Scientist: The target is a flavin reductase like domain-containing protein: MDGRMFRNIAGRFATGVTVVTTINKQGRPVGMTANSFTSLSLDPPLVLFCIGKSASLFSDFMEASAFAVNILAAEQEALSRHFAAKEIDRFAGVSYLTAKTGSPILQDVLGYFDCQVEARYEGGDHIIMIGRVVDGQERDGAPLVFYGGKYGRLAG

The starting design is a 69-residue minibinder: SQRRREEREHYEDEMKAFAEILAKQNGGKPTPSDQAALDLFEEIEDEDEAYDHYEKFREENVDFPGLGQ

Folding the sequences together gives this model.
Amino acid sequence: MDGRMFRNIAGRFATGVTVVTTINKQGRPVGMTANSFTSLSLDPPLVLFCIGKSASLFSDFMEASAFAVNILAAEQEALSRHFAAKEIDRFAGVSYLTAKTGSPILQDVLGYFDCQVEARYEGGDHIIMIGRVVDGQERDGAPLVFYGGKYGRLAG
Amino acid sequence: SQRRREEREHYEDEMKAFAEILAKQNGGKPTPSDQAALDLFEEIEDEDEAYDHYEKFREENVDFPGLGQ
Repeated sequence: MDGRMFRNIAGRFATGVTVVTTINKQGRPVGMTANSFTSLSLDPPLVLFCIGKSASLFSDFMEASAFAVNILAAEQEALSRHFAAKEIDRFAGVSYLTAKTGSPILQDVLGYFDCQVEARYEGGDHIIMIGRVVDGQERDGAPLVFYGGKYGRLAG
Repeated sequence: SQRRREEREHYEDEMKAFAEILAKQNGGKPTPSDQAALDLFEEIEDEDEAYDHYEKFREENVDFPGLGQ
């Protein structure tokens, strides 16, 4: 199966959008847009996301001991694109808070999971990152949706 | 077809959106490479070639590994 067909089929599964964040070894905040987030376990509380080996922040995430998952709200399409762009300082002019791990929590997100890295598993051209959740919050609002390679919103 | 026209418009809109983000941090103008990619895209008539051009642009400029884009 070629990559275009794979992407077309996978795109029929609508997702939310996240920005995954950490502090790199230089002590700088870094982050990357992802829609591979999945909840994994209630006990212990685990989540996951998948990072491509060709991603510009791959090394930073392989060296990280913690990360946060920031679930984007419907109004945050521009933030999603911003954290997907290569070759920019993604945190220039971006405010953030922290919870327990020091991983950046972005403003106005629909919710977040603050995680310690639990495990990493090989998955072809990606690594599966498992996070043990140590803090989190949610707020009312509508999610940013991704479907068929396009941003969308829930109807109603 | 209308689906193909919408896909092509989407590719061009996404390329422009990312070129603008990159330009903001590089002095306000698209890089010569990004501008050349946008200009070439407008001249591509074959839809499979347009997709391949868009995919190359994404590999060079975008860290969004989500499937189905």

How does it sit?

Colleague: All structures and binding outcomes here are computed predictions, not measurements. The binder's first helix lays Phe18 and Ile21 against target Arg81 and Ala85, while its Glu14 forms a salt bridge with that arginine. Its third helix touches target Arg4 and Lys86. In its tail loop, Asp63 bonds to target Ser56 and Arg90, and Phe64 rests against target Thr33, Asn35 and Phe146.

Scientist: The first trial changes the binder by Gln25Thr, Phe64Arg and Pro65Leu. Is predicted binding up, down or flat?

Colleague: Up, making this the running best. Binder Pro65 hardly reaches the target, whereas leucine nestles against target Val17, Thr33, Phe146 and Tyr151 and bonds backbone to backbone with Asn35. Binder Arg64 turns toward target Arg7, and Thr25 loses a hydrogen bond to target Asp89. Burying leucine plausibly helps, but this trial cannot separate the changes.

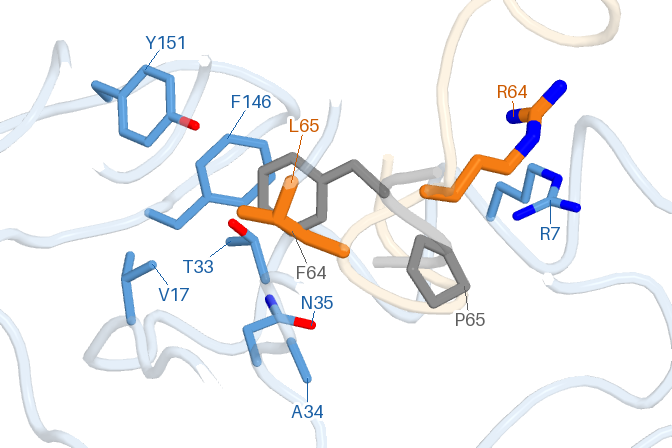
Pro65Leu and Phe64Arg near target Arg7, Asn35 and Phe146, with old side chains gray, new ones orange and target residues blue. Only one of the repeated predictions is pictured each time, with dashes for its possible hydrogen bonds; a bond that most other predictions lack is treated as absent in the text.

Scientist: Does reverting with Arg64Phe damage binding?

Colleague: It doesn't; predicted binding is stable, and the running best keeps arginine. Phenylalanine leaves target Arg7 for Thr33, Asn35 and Phe146, but binder Leu65 loses its packing there, so the effects may cancel.

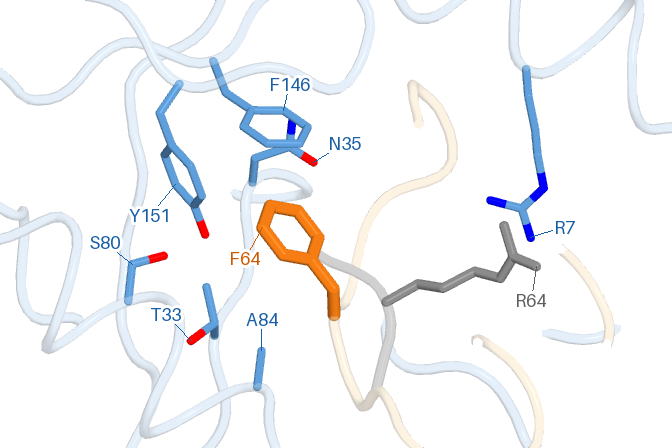
Arg64Phe near target Arg7, Thr33, Asn35 and Phe146.

Scientist: I only have budget for improvements. Does His10Ser with Glu14Asp and Asp63Glu qualify?

Colleague: It doesn't; predicted binding falls sharply, and no reliable pose emerges. The original residues engage target Lys150, Arg81 and Arg90, respectively. Both acids keep their charge, so reach may matter, though no single change can be blamed.

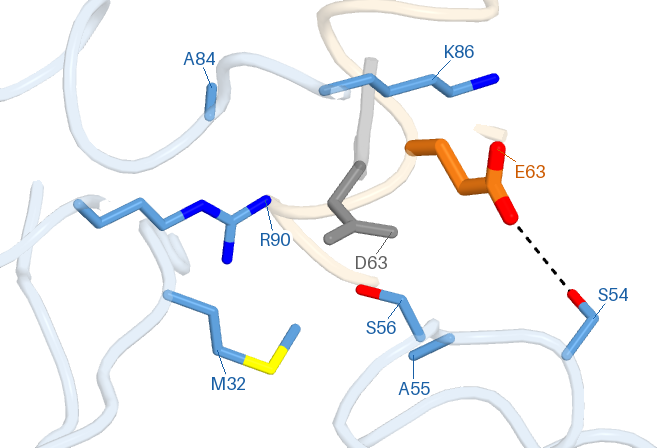
Asp63Glu near target Ser56, Lys86 and Arg90.

Scientist: Val62Pro and the running best bind about equally. True or false?

Colleague: False; the variant is predicted to bind far worse. Valine touches target Ala84, while the proline variant cannot be placed with confidence. Proline's ring may distort the backbone leading into binder Asp63.

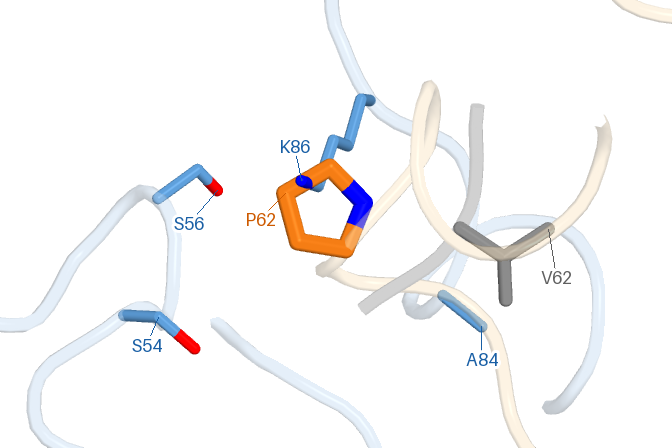
Val62Pro laid onto the earlier pose, near target Ala84 and Lys86.

Scientist: Up, down or flat for Leu22Arg?

Colleague: Up, by prediction, and the change is carried forward. Leucine on the first helix only grazes target Glu87 and Ile88. Arginine settles against Ile88, probably because its longer side chain spans the gap.

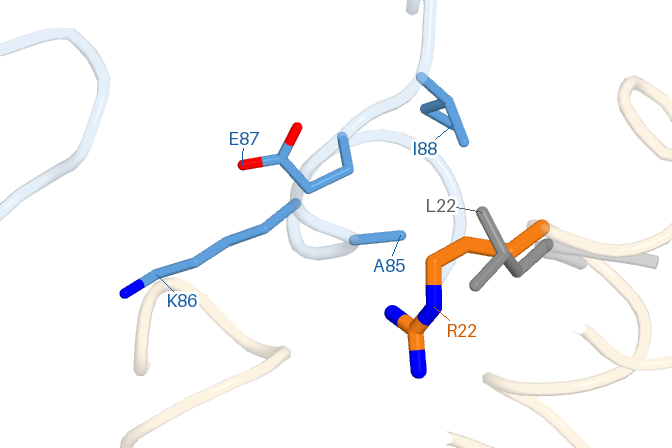
Leu22Arg near target Lys86, Glu87 and Ile88.

Scientist: Do Phe18Tyr, Leu65Asn and Gly68Tyr together harm binding?

Colleague: They do; modelled binding suffers. Binder Tyr18 keeps the same partners and Tyr68 adds packing and hydrogen bonds, but Asn65 abandons target Val17, Phe146 and Tyr151. Losing that hydrophobic contact may outweigh the additions, although the changes are not separated.

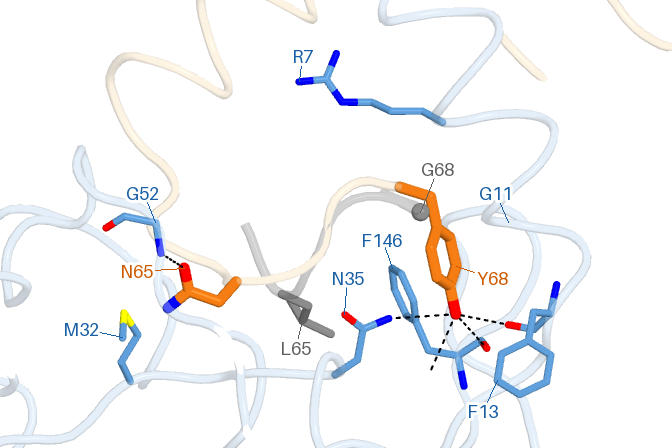
Leu65Asn and Gly68Tyr near target Arg7, Asn35 and Phe146.

Scientist: Does Thr25Gln qualify as an improvement?

Colleague: It qualifies; predicted binding rises, and the starting glutamine returns to the running best. Threonine has no steady contact by now. Glutamine's longer side chain lies against target Ile88 and Asp89 and hydrogen bonds to the latter's backbone.

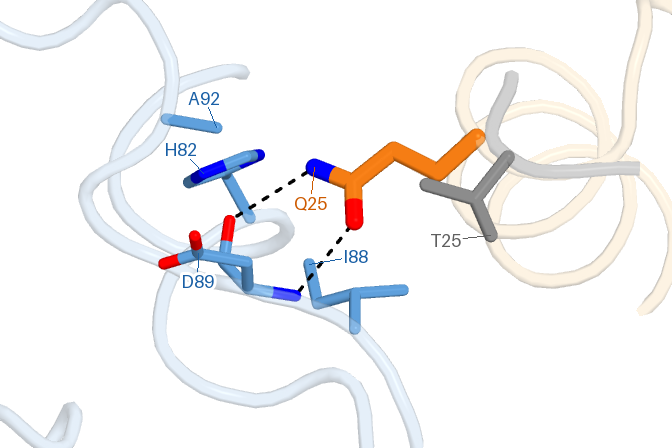
Thr25Gln near target Ile88 and Asp89.

Scientist: Claim: Gln25Ile leaves binding about equal. True or false?

Colleague: False; computed binding is worse. Isoleucine still touches target Ile88 but cannot make the side-chain hydrogen bond to Asp89, and binder Ile21 loses target Ile88. Together with threonine, this suggests the position needs both length and a polar tip.

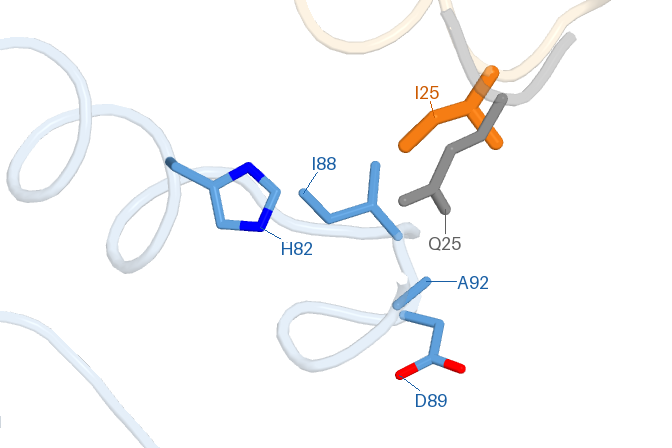
Gln25Ile near target Ile88 and Asp89.

Scientist: Which way does binding go with Phe18Tyr, Arg64Gln and Leu65Trp?

Colleague: Down, in the prediction. Binder Tyr18 and Trp65 retain their predecessors' partners, while Gln64 lets go of target Arg7. The bulkier rings may fit less comfortably, but the contacts single out no cause.

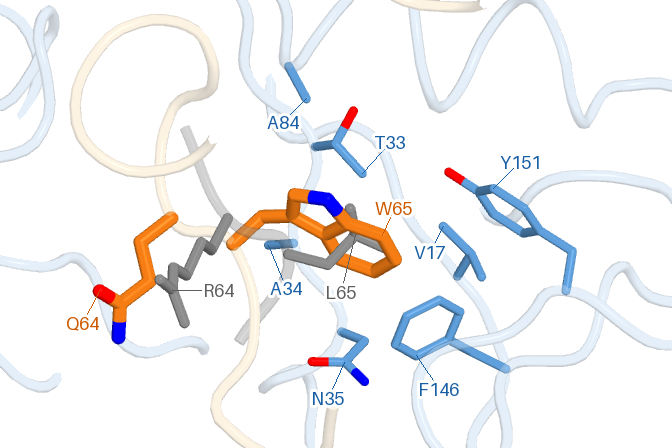
Leu65Trp and Arg64Gln near target Val17, Asn35 and Phe146.

Scientist: Assess whether Tyr51His, Asp63Phe and Leu65Lys damage binding.

Colleague: They do; predicted binding suffers badly, and the pose shifts. Binder His51 still touches target Arg4, but Phe63 loses the aspartate's polar network and Lys65 leaves the leucine's patch. Backbone bonds to target Lys86 also vanish. A hydrophobic ring in a polar site and a charge in a hydrophobic one are both likely mismatches.

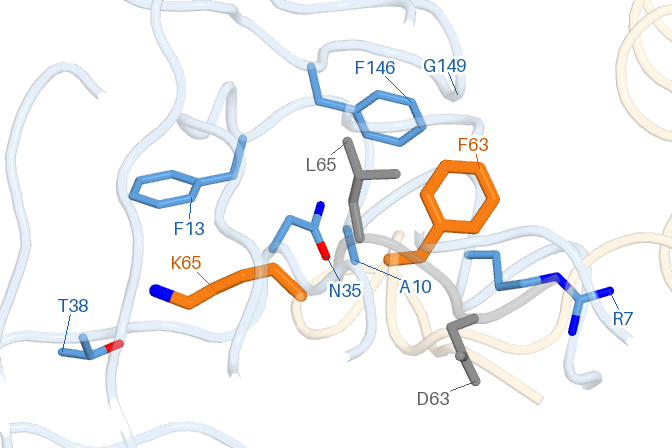
Leu65Lys and Asp63Phe near target Arg7, Phe13 and Phe146, with the old binder laid onto the new pose.

Scientist: Would Phe18Trp earn a place in a budget for improvements?

Colleague: It wouldn't; expected binding goes down. Both rings lie against target Arg81, Ala84 and Ala85, so the contacts don't explain the loss. Tryptophan may simply be too large.

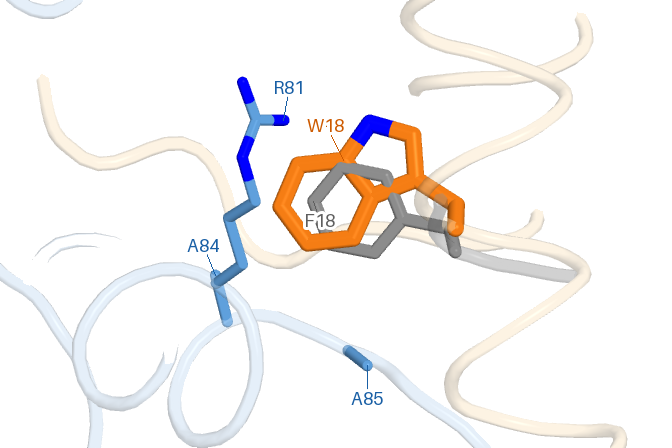
Phe18Trp near target Arg81, Ala84 and Ala85.

Scientist: Asp63Asn binds about as well as the running best. True or false?

Colleague: False; it is predicted to bind far worse. Asparagine keeps hydrogen bonds to target Ser56 and Ala84, but the salt bridge to Arg90 becomes a hydrogen bond, and the bond to Ser56's backbone disappears. With shape nearly unchanged, the negative charge appears crucial.

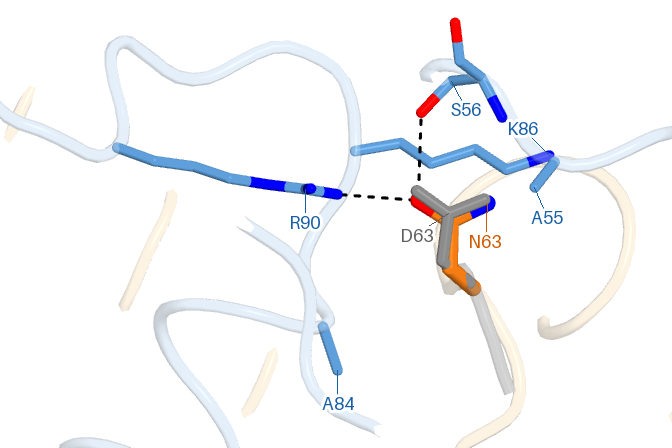
Asp63Asn near target Ser56, Ala84 and Arg90.

Scientist: Does Ile21Ser send binding up, down or nowhere?

Colleague: Steeply down, as modelled. Isoleucine fits against target Arg81 and Ile88, whereas small, polar serine only skims the surface. The first helix seems to need hydrophobic bulk here.

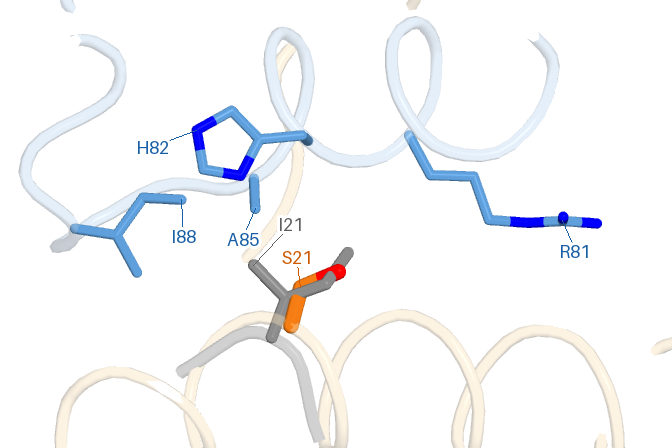
Ile21Ser near target Arg81, Ala85 and Ile88.

Scientist: Does Glu14Arg hurt binding?

Colleague: It does; predicted binding suffers greatly. The salt bridge to target Arg81 gives way to neighboring positive charges, which presumably repel. A new hydrogen bond to target Gly149's backbone does not compensate, and binder Leu65 also loses some packing.

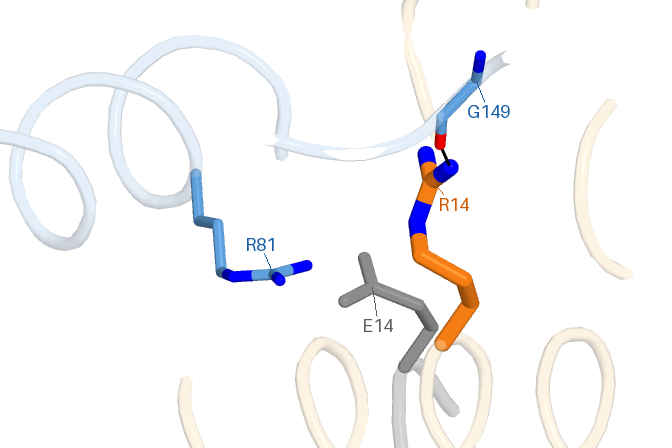
Glu14Arg near target Arg81 and Gly149.

Scientist: Do Glu14Pro, Ile21Gly and Glu60Asp together qualify as a gain?

Colleague: They don't; computed binding drops heavily, with no trustworthy pose. The changes remove two side chains that hold target Arg81, and proline and glycine may also destabilize the first helix. Binder Glu60 scarcely meets the target beforehand, but its share is unknown.

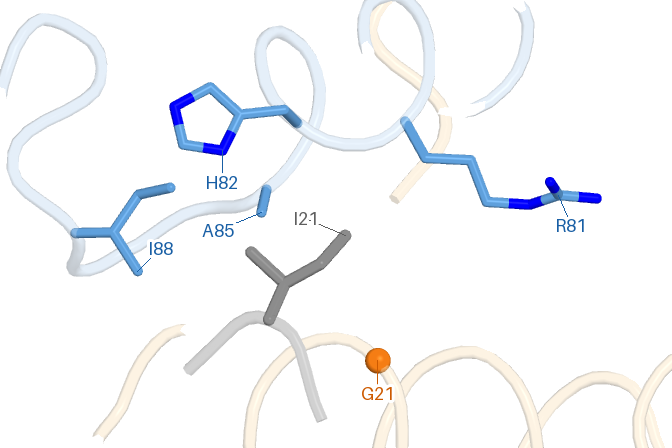
Ile21Gly laid onto the earlier pose, near target Arg81 and Ile88.

Scientist: True or false: Leu65Arg roughly matches the running best?

Colleague: False; predicted binding is weaker. Arginine merely brushes target Phe146, giving up leucine's packing and its backbone bond to target Asn35. This largely hydrophobic patch seems poorly suited to a charge.

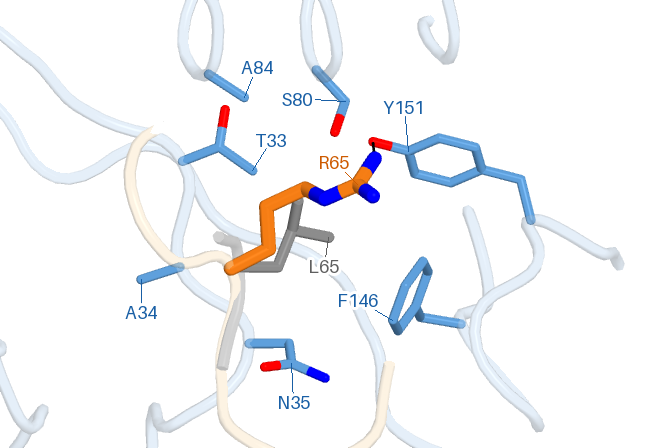
Leu65Arg near target Asn35, Phe146 and Tyr151.

Scientist: Up, down or flat for Tyr51Trp, Glu59Trp and Gln69Asn?

Colleague: Flat, by prediction, so the running best stands. Binder Trp51 still touches target Arg4, and Trp59 keeps the backbone bond to target Lys86. Binder Asn69 trades target Phe146 for hydrogen bonds to Arg7, Asn8 and Gly149, with no net gain for the combination.

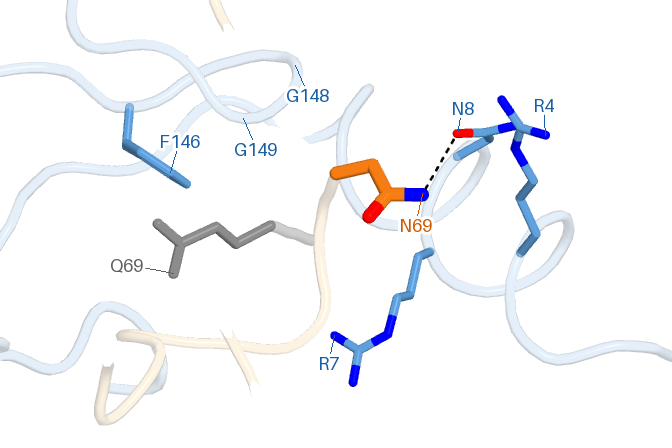
Gln69Asn near target Arg7, Asn8, Phe146 and Gly149.

Scientist: Is Arg64Met damaging?

Colleague: It is; modelled binding suffers. Methionine leaves target Arg7 for Thr33, Asn35 and Phe146, while binder Val62 and Leu65 lose contacts. It may crowd the leucine, but phenylalanine intrudes similarly without a penalty, so that explanation is incomplete.

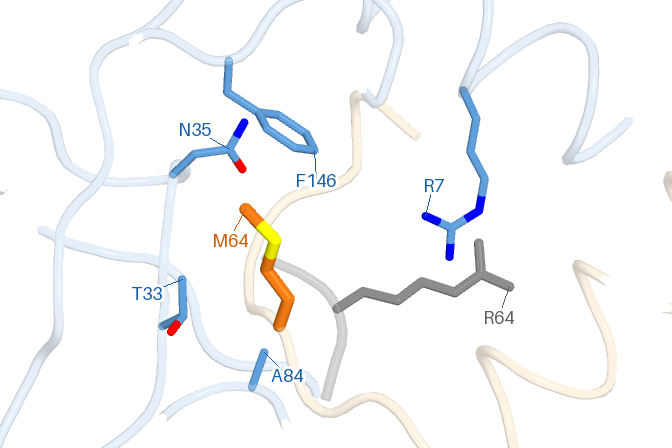
Arg64Met near target Arg7, Thr33, Asn35 and Phe146.

Scientist: If I pay only for stronger binding, does Glu59Asp qualify?

Colleague: It doesn't; predicted binding is flat. Either residue bonds to target Lys86 through its own backbone, which probably explains why the side chain matters little.

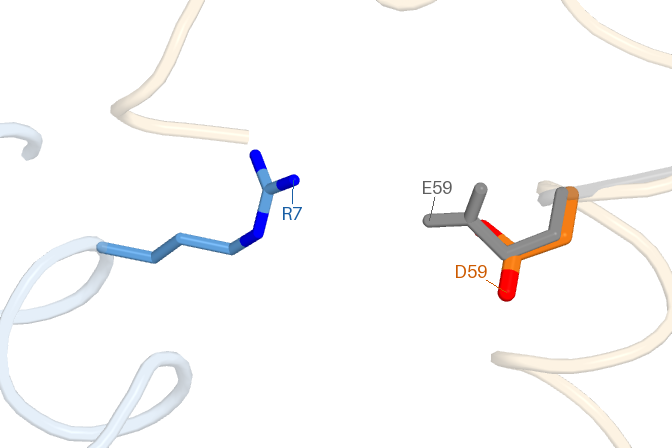
Glu59Asp shown with target Arg7.

Scientist: Which design is best overall?

Colleague: The one carrying Leu22Arg, Phe64Arg and Pro65Leu, with Gln25 restored: SQRRREEREHYEDEMKAFAEIRAKQNGGKPTPSDQAALDLFEEIEDEDEAYDHYEKFREENVDRLGLGQ

It is predicted to bind far better than the start, with a confidently modelled interface.

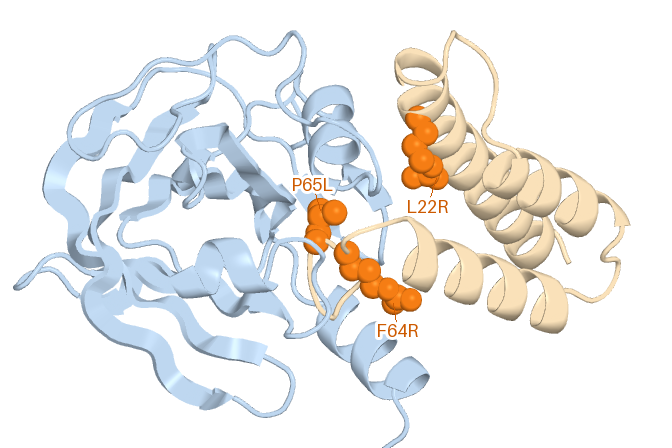
The final complex, with the target pale blue, the binder pale orange and side chains that differ from the start as orange spheres.

Scientist: What does this target want from a binder?

Colleague: The predictions favor two gripping regions. On the binder's first helix, they favor acidic Glu14 facing target Arg81, hydrophobic Phe18 and Ile21 alongside, and long Arg22 and Gln25 reaching the target loop around Ile88. In the binder's tail, they favor negatively charged Asp63 at target Ser56 and Arg90, and medium-sized, hydrophobic Leu65 against target Val17, Phe146 and Tyr151. Binder position 64 accepts arginine or phenylalanine better than methionine, and 59 is tolerant.

They argue against reversing the binder's charge at 14, neutralizing 63, enlarging 18 to tryptophan, shrinking 21, shortening 25, or placing proline at 62 or a positive charge at 65.